# Reading the interface of a minibinder against a glutaredoxin family protein

The starting design is a 64-residue minibinder that lays two helices across the loops and helices of a glutaredoxin family protein.

Target sequence: MHENLEFVNEEGEKNPCDIQVYALSTCGFCKRGLEFLRKNNLTFRYIYVDLQKPDSRMKIKRDLREKFEERLGFPFVVIDGGDKVLVGYVEEKWKEAFLDA

Starting binder: KSLREIYRIIERKIKILERMKSMVDRILEAGRGDPERLQEISNELEAMIYKLEIMLDKIKKAMQ

Modelled complex:
């Protein structure tokens, strides 16, 4: 999804699943989510939605809301191409998704 | 009111909501409140911003 966008790739020691993060550059919850992934040595990729061109920004937001039938919220994490999503940073849910699975 | 005036009113509302999101971020960074509740408030503000952004896009197309 959104393969034509320039995601930032971060490589860690662990790659249990495909982790794609949609974030906002000014969001404290996004900062905490990205730090969680880094701290736990997870491989992931992310993009700052708010730094994209206006048309791309709106398309991304619409796609996330419509494809996953989820309320929009950030960070928005797409796991394994959409098998699971996480909306917002909730530490216990992220531990369950990435560390216990 | 003209479409241009309505556009500016909505832009101002979005700026207010973004300032509220920034206040939520500052509360979180200060270690105050419940992080899960703060995340929910941030999500609600984002949803409101998204609805207004959709309205701006429609108004912009109507002005073309």
């Amino acid at each position: 999804m959104h393969e034509n966008l320039e995601f930032v790739n971060e490589e860690g020691e662990k790659n249990p699943c495909d982790i794609q993060v949609y974030a906002l550059s000014t969001c404290g919850f996004c900062k905490r989510g990205l730090e969680f992934l880094r701290k736990n040595n997870l491989t992931f990729r992310y993009i700052y939605v708010d730094l994209q061109k206006p048309d791309s920004r709106m398309k991304i937001k619409r796609d996330l809301r419509e494809k996953f039938e989820e309320r929009l919220g950030f960070p928005f994490v797409v796991i394994d191409g959409g098998d699971k999503v996480l909306v917002g940073y909730v530490e216990e849910k992220w531990k369950e998704a990435f560390l216990d699975a | 009111k003209s479409l241009r005036e309505i556009y500016r009113i909505i832009e101002r509302k979005i700026k207010i909501l973004e300032r509220m999101k920034s206040m939520v971020d500052r509360i979180l960074e200060a270690g105050r409140g419940d992080p899960e509740r703060l995340q929910e408030i941030s999500n609600e503000l984002e949803a409101m911003i998204y609805k207004l952004e959709i309205m701006l896009d429609k108004i912009k197309k109507a002005m073309q």

Binder helix 1 meets target Cys27, Gly28, Phe29 and Arg32. Helix 2 also flanks target Phe29, then runs past the loops carrying Tyr89 and Phe74 to the target helix bearing Met58, Lys61 and Arg65.

All structures here are computed, and each outcome is an assessment of a modelled interface rather than a measurement. Each trial alters the best binder so far, the incumbent, and is compared with it.

## Target Lys61 and the patch around Phe29

The first trial, E46Q, is predicted to destabilize the complex severely. Binder Glu46 forms a salt bridge with target Lys61 and rests against Leu72 and Phe74, whereas the Gln46 design cannot be placed reliably. Glutamine is similar in size but neutral, so the lost charge is the likely cause.

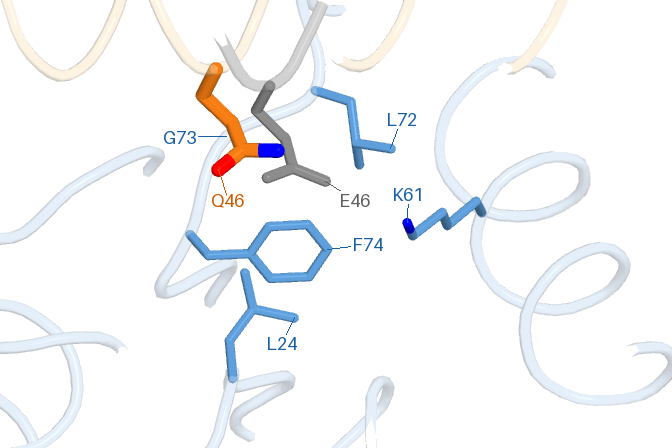
E46Q, with the old side chain in gray, the new one in orange, and target residues including Lys61, Leu72 and Phe74 in blue. Throughout, dashed lines are the polar contacts of just the one model drawn; the text goes by what most predictions agree on, which may be fewer bonds.

L28I comes out far behind in the prediction. Binder Leu28 lies against target Gly28, Phe29 and Arg32, and its backbone hydrogen-bonds to that arginine. Isoleucine yields no dependable binding geometry, perhaps because branching close to the backbone fits this helical site poorly.

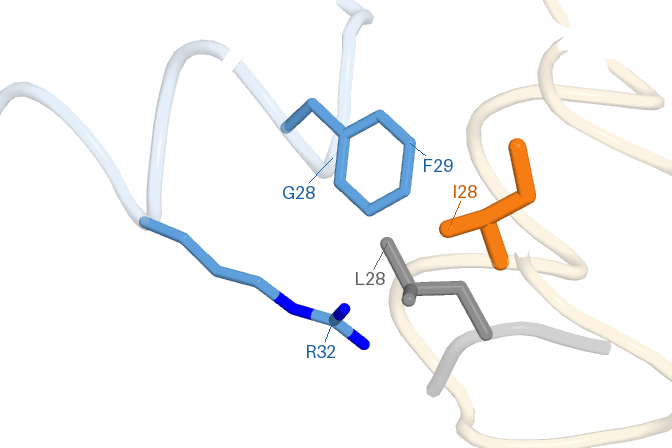
L28I beside target Gly28, Phe29 and Arg32.

S42Y is predicted to stabilize the complex and becomes the incumbent. On helix 2, binder Ser42 touches only target Phe29, while Tyr42 also reaches Cys27, plausibly burying more nonpolar surface. Binder Asn43 gains a hydrogen bond to the target's Phe74 backbone, although Glu46 loses touch with target Leu72.

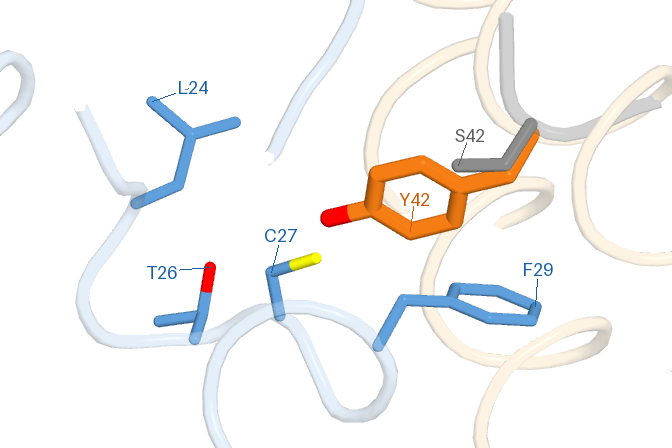
S42Y with target Leu24, Thr26, Cys27 and Phe29.

L28F comes out about level, so leucine stays. The ring contacts the same target residues, without the backbone hydrogen bond to Arg32. Binder Val24 leaves target Phe29, and binder Gln39 trades its hydrogen bond to target Phe74 for packing against Tyr89. The site appears to have room for a ring.

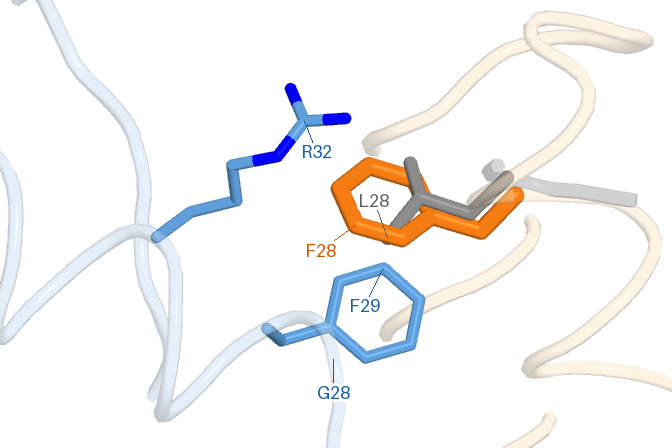
L28F against target Gly28, Phe29 and Arg32.

D25S comes out ahead in the prediction and is kept. Both aspartate and serine at this helix 1 position hydrogen-bond to the backbone of target Gly28, so the contacts do not explain the gain. A small neutral group may simply cost less to remove from water than a carboxylate.

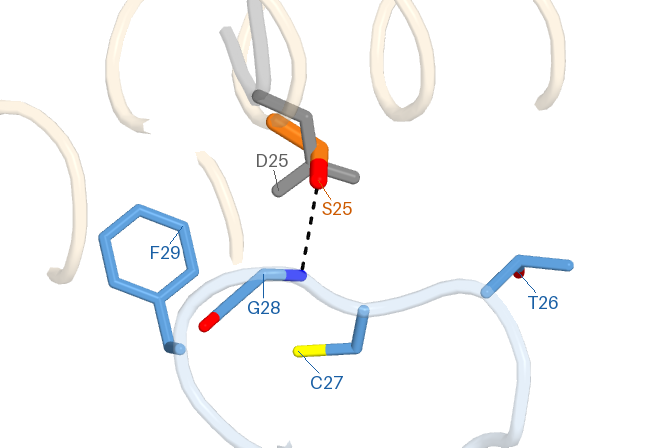
D25S near target Thr26, Cys27, Gly28 and Phe29.

## The target's loop backbones and binder helix 1

Q39I is predicted to destabilize the complex greatly. Binder Gln39 sits against target Phe29 and Gly88 and hydrogen-bonds to the backbones of Phe74 and Tyr89. An isoleucine side chain cannot make such bonds, which probably explains why no convincing docked arrangement emerges.

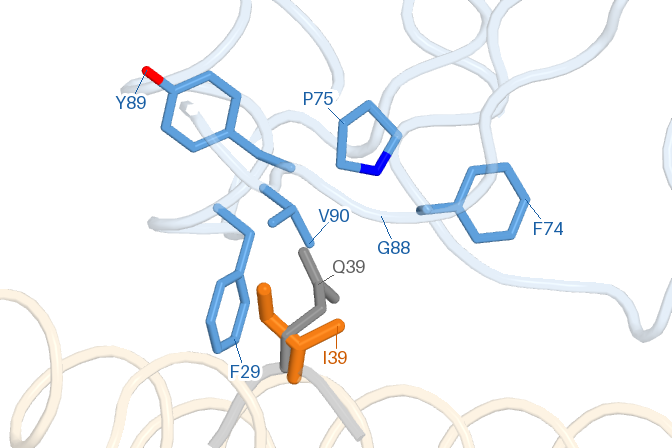
Q39I among target Phe29, Phe74, Gly88 and Tyr89.

With E29Y, the design falls far behind in the prediction. In the incumbent, binder Glu29 touches target Gly28 and forms a salt bridge with Lys31. Tyrosine touches both but cannot pair charges. Binder Glu36 also loses target Val90, and Gln39 loses its bond to target Phe74. New contacts, including a salt bridge from binder Glu44 to target Arg71, apparently do not compensate.

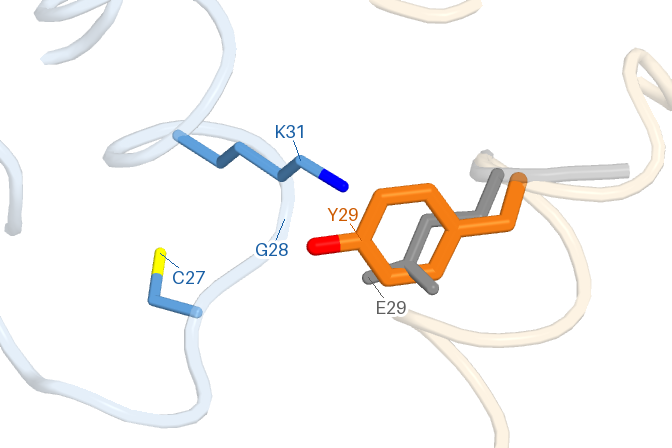
E29Y with target Cys27, Gly28 and Lys31.

V24W is predicted to destabilize the complex. Binder Val24 nestles against target Phe29, but the much larger tryptophan only grazes it. The indole presumably cannot fit where valine does, a reminder that extra bulk need not add contact.

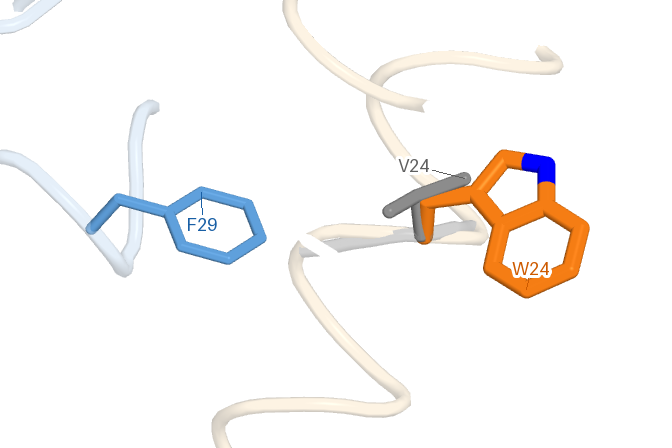
V24W next to target Phe29.

## Along both binder helices

Y42F+Y50H comes out far behind in the prediction. Binder Phe42 keeps the tyrosine's contacts and adds target Leu24. Farther along helix 2, Tyr50 lies against target Met58, Lys61, Arg65 and Leu72, and the smaller, more polar histidine loses Met58. That loss, the missing hydroxyl at position 42, or both could be responsible.

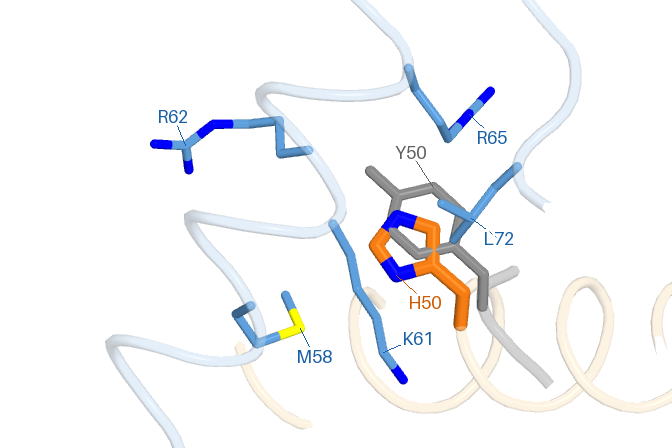
Y50H with target Met58, Lys61, Arg65 and Leu72.

L28R+E46W is predicted to destabilize the complex sharply, leaving the binder's placement uncertain. Arginine would bring positive charge near target Arg32, where leucine packs, and tryptophan removes the salt bridge to target Lys61. Either could be costly, and this trial cannot separate them.

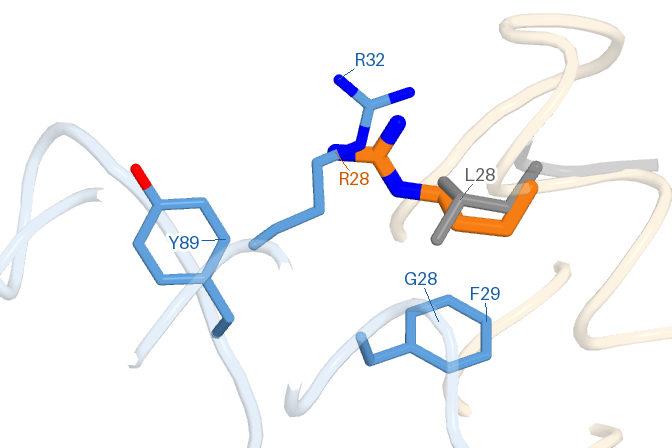
L28R near target Gly28, Phe29, Arg32 and Tyr89.

I16T leaves the prediction essentially unchanged and is not adopted. Neither side chain at this helix 1 position makes lasting contact with the target, which fits the neutral result.

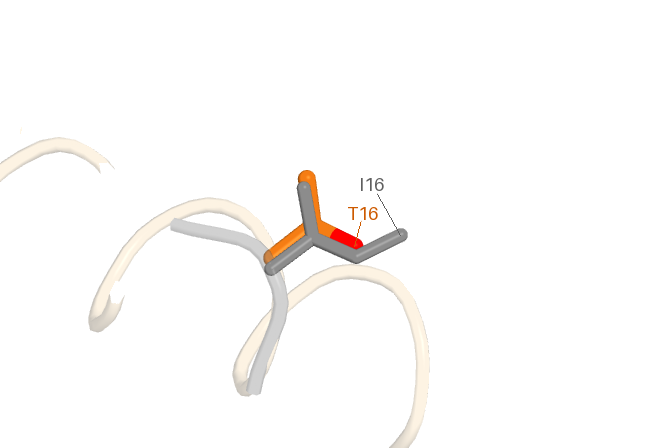
I16T, with no target residue close enough to draw.

L38W lands far behind in the prediction. Early in helix 2, leucine and tryptophan both contact target Phe29. With tryptophan, however, binder Val24 loses that ring and Gln39 loses its bond to target Phe74. Although binder Tyr42 and Glu46 pick up target Leu24, the shifts suggest that the bulk disturbs a close fit.

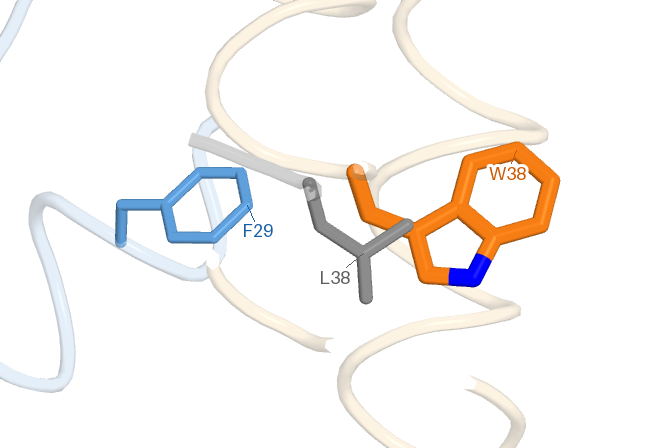
L38W beside target Phe29.

## The target's Met58 helix and Phe29 patch

L28F+Y50F is predicted to stabilize the complex, and both substitutions enter the incumbent. Binder Phe28 keeps leucine's packing partners but not its backbone hydrogen bond. Phe50 retains the tyrosine's contacts and adds target Arg62, which also forms a new salt bridge with binder Asp57, while binder Ile54 leaves target Met58.

Because L28F alone is neutral in an earlier design, Y50F is the likelier contributor, though it is never tried alone. A plain phenyl ring may suit the methionine and the hydrocarbon stems of the surrounding lysine and arginines.

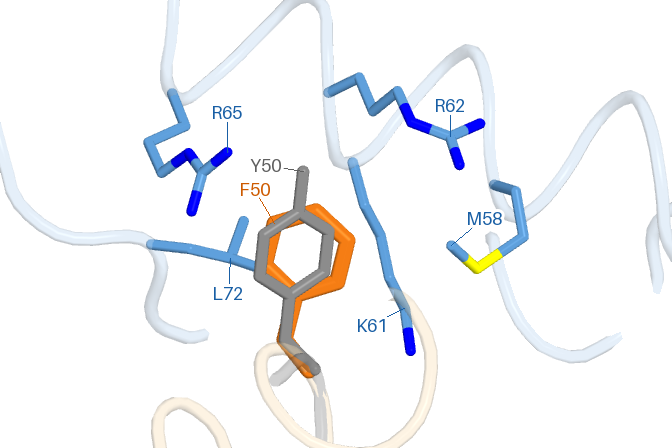
Y50F among target Met58, Lys61, Arg62, Arg65 and Leu72.

P35S+L38A comes out behind in the prediction. Binder position 35 only brushes target Phe29 as either proline or serine, and Ala38 still touches that ring as leucine does. Alanine probably covers less of it, but removing proline could also alter the start of helix 2.

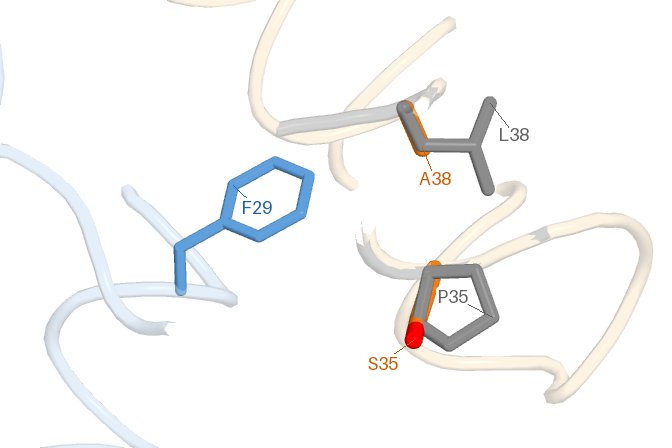
P35S+L38A near target Phe29.

F28Q is predicted to destabilize the complex. Glutamine keeps target Gly28 and Phe29 but loses Arg32, while binder Glu29 regains a salt bridge with target Lys31. A polar amide seems a poorer cover for this patch than a broad nonpolar ring.

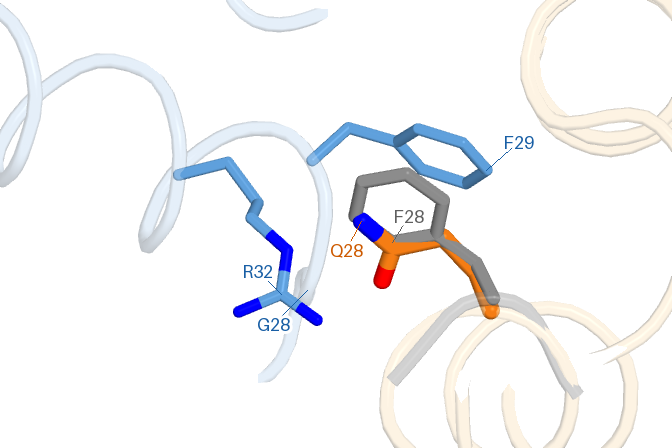
F28Q with target Gly28, Phe29 and Arg32.

L38R+E46F falls far behind in the prediction. Binder Arg38 still contacts target Phe29 but brings charge to a nonpolar cluster. Binder Phe46 touches target Leu24, Lys61, Leu72 and Phe74 at the expense of the salt bridge. Binder Val24 also loses its packing, and Gln39 its bond to target Phe74. Neither substitution is isolated, though the result agrees with the other replacements of Glu46.

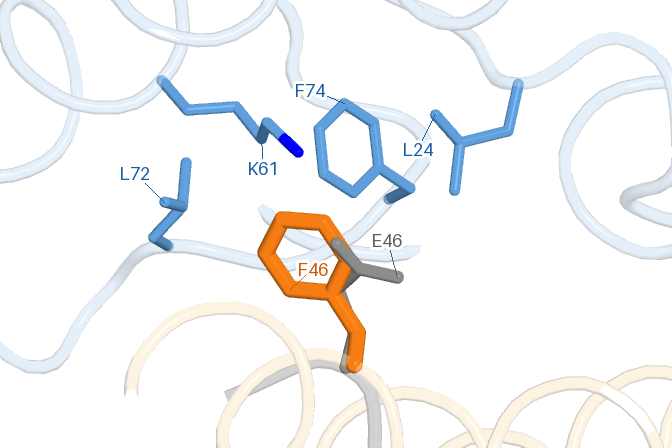
E46F with target Leu24, Lys61, Leu72 and Phe74.

Y42F+F50H is predicted to destabilize the complex. Binder Phe42 again adds target Leu24. His50 hydrogen-bonds to target Arg65 but gives up Met58 and Arg62, and binder Asp57 loses its salt bridge. The new bond may not repay those losses, although the change at position 42 could contribute too.

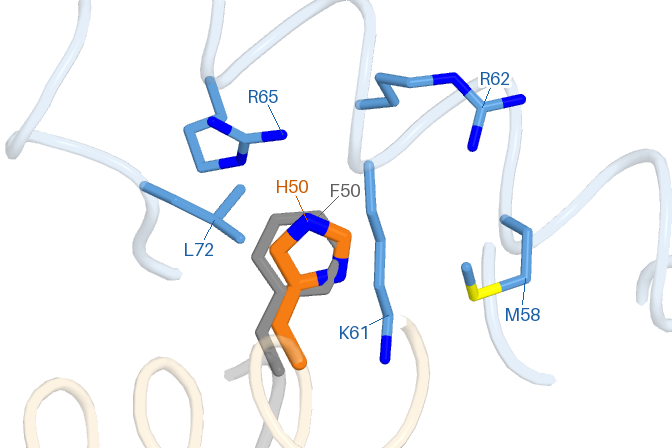
F50H near target Met58, Lys61, Arg62 and Arg65.

The reversion S25D comes out behind in the prediction. The hydrogen bond to target Gly28 persists, but binder Val24 and Glu29 lose their packing, and Gln39 exchanges its bond to target Phe74 for contact with Tyr89. Aspartate may seat helix 1 less well, and serine is now preferred in both backgrounds tested.

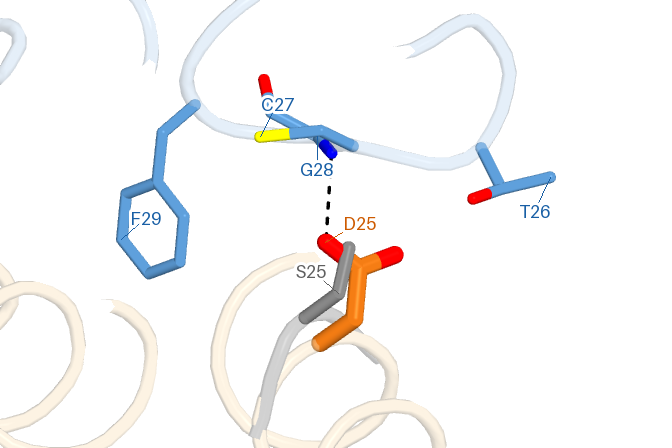
S25D beside target Thr26, Cys27, Gly28 and Phe29.

## The whole interface

The best design carries D25S+L28F+S42Y+Y50F. It comes out far ahead of the start in the prediction, with a confidently modelled interface.

Final binder: KSLREIYRIIERKIKILERMKSMVSRIFEAGRGDPERLQEIYNELEAMIFKLEIMLDKIKKAMQ

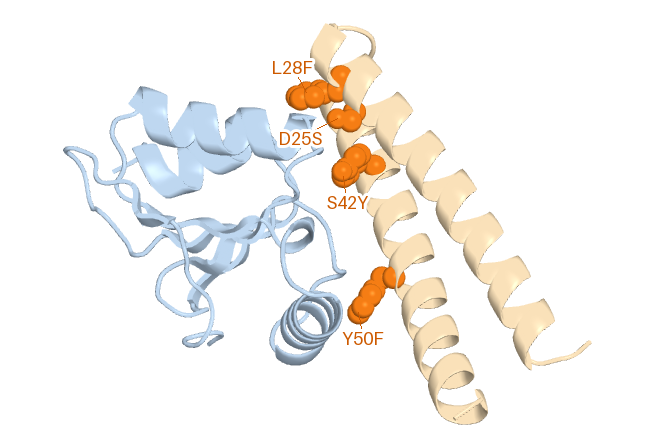
The final complex, with the target pale blue, the binder pale orange and side chains that differ from the start as orange spheres.

The predictions favor a fitted, largely nonpolar collar around target Phe29: binder Val24, leucine or phenylalanine at 28, Leu38, and Tyr42 reaching to target Cys27. Beside it, they prefer neutral Ser25 to aspartate against the target backbone, and Glu29 to tyrosine near target Lys31.

Along helix 2, they favor Gln39 for hydrogen bonds to the target's loop backbones and a negative charge at 46 opposite target Lys61. At 50, the best design presents phenylalanine to target Met58 and its basic neighbors, a preference inferred from paired substitutions.

The changes to avoid, by these predictions, are removing the Gln39 amide or the Glu46 charge, putting tryptophan at 24 or 38, using isoleucine or glutamine at 28, and combining Phe42 with His50.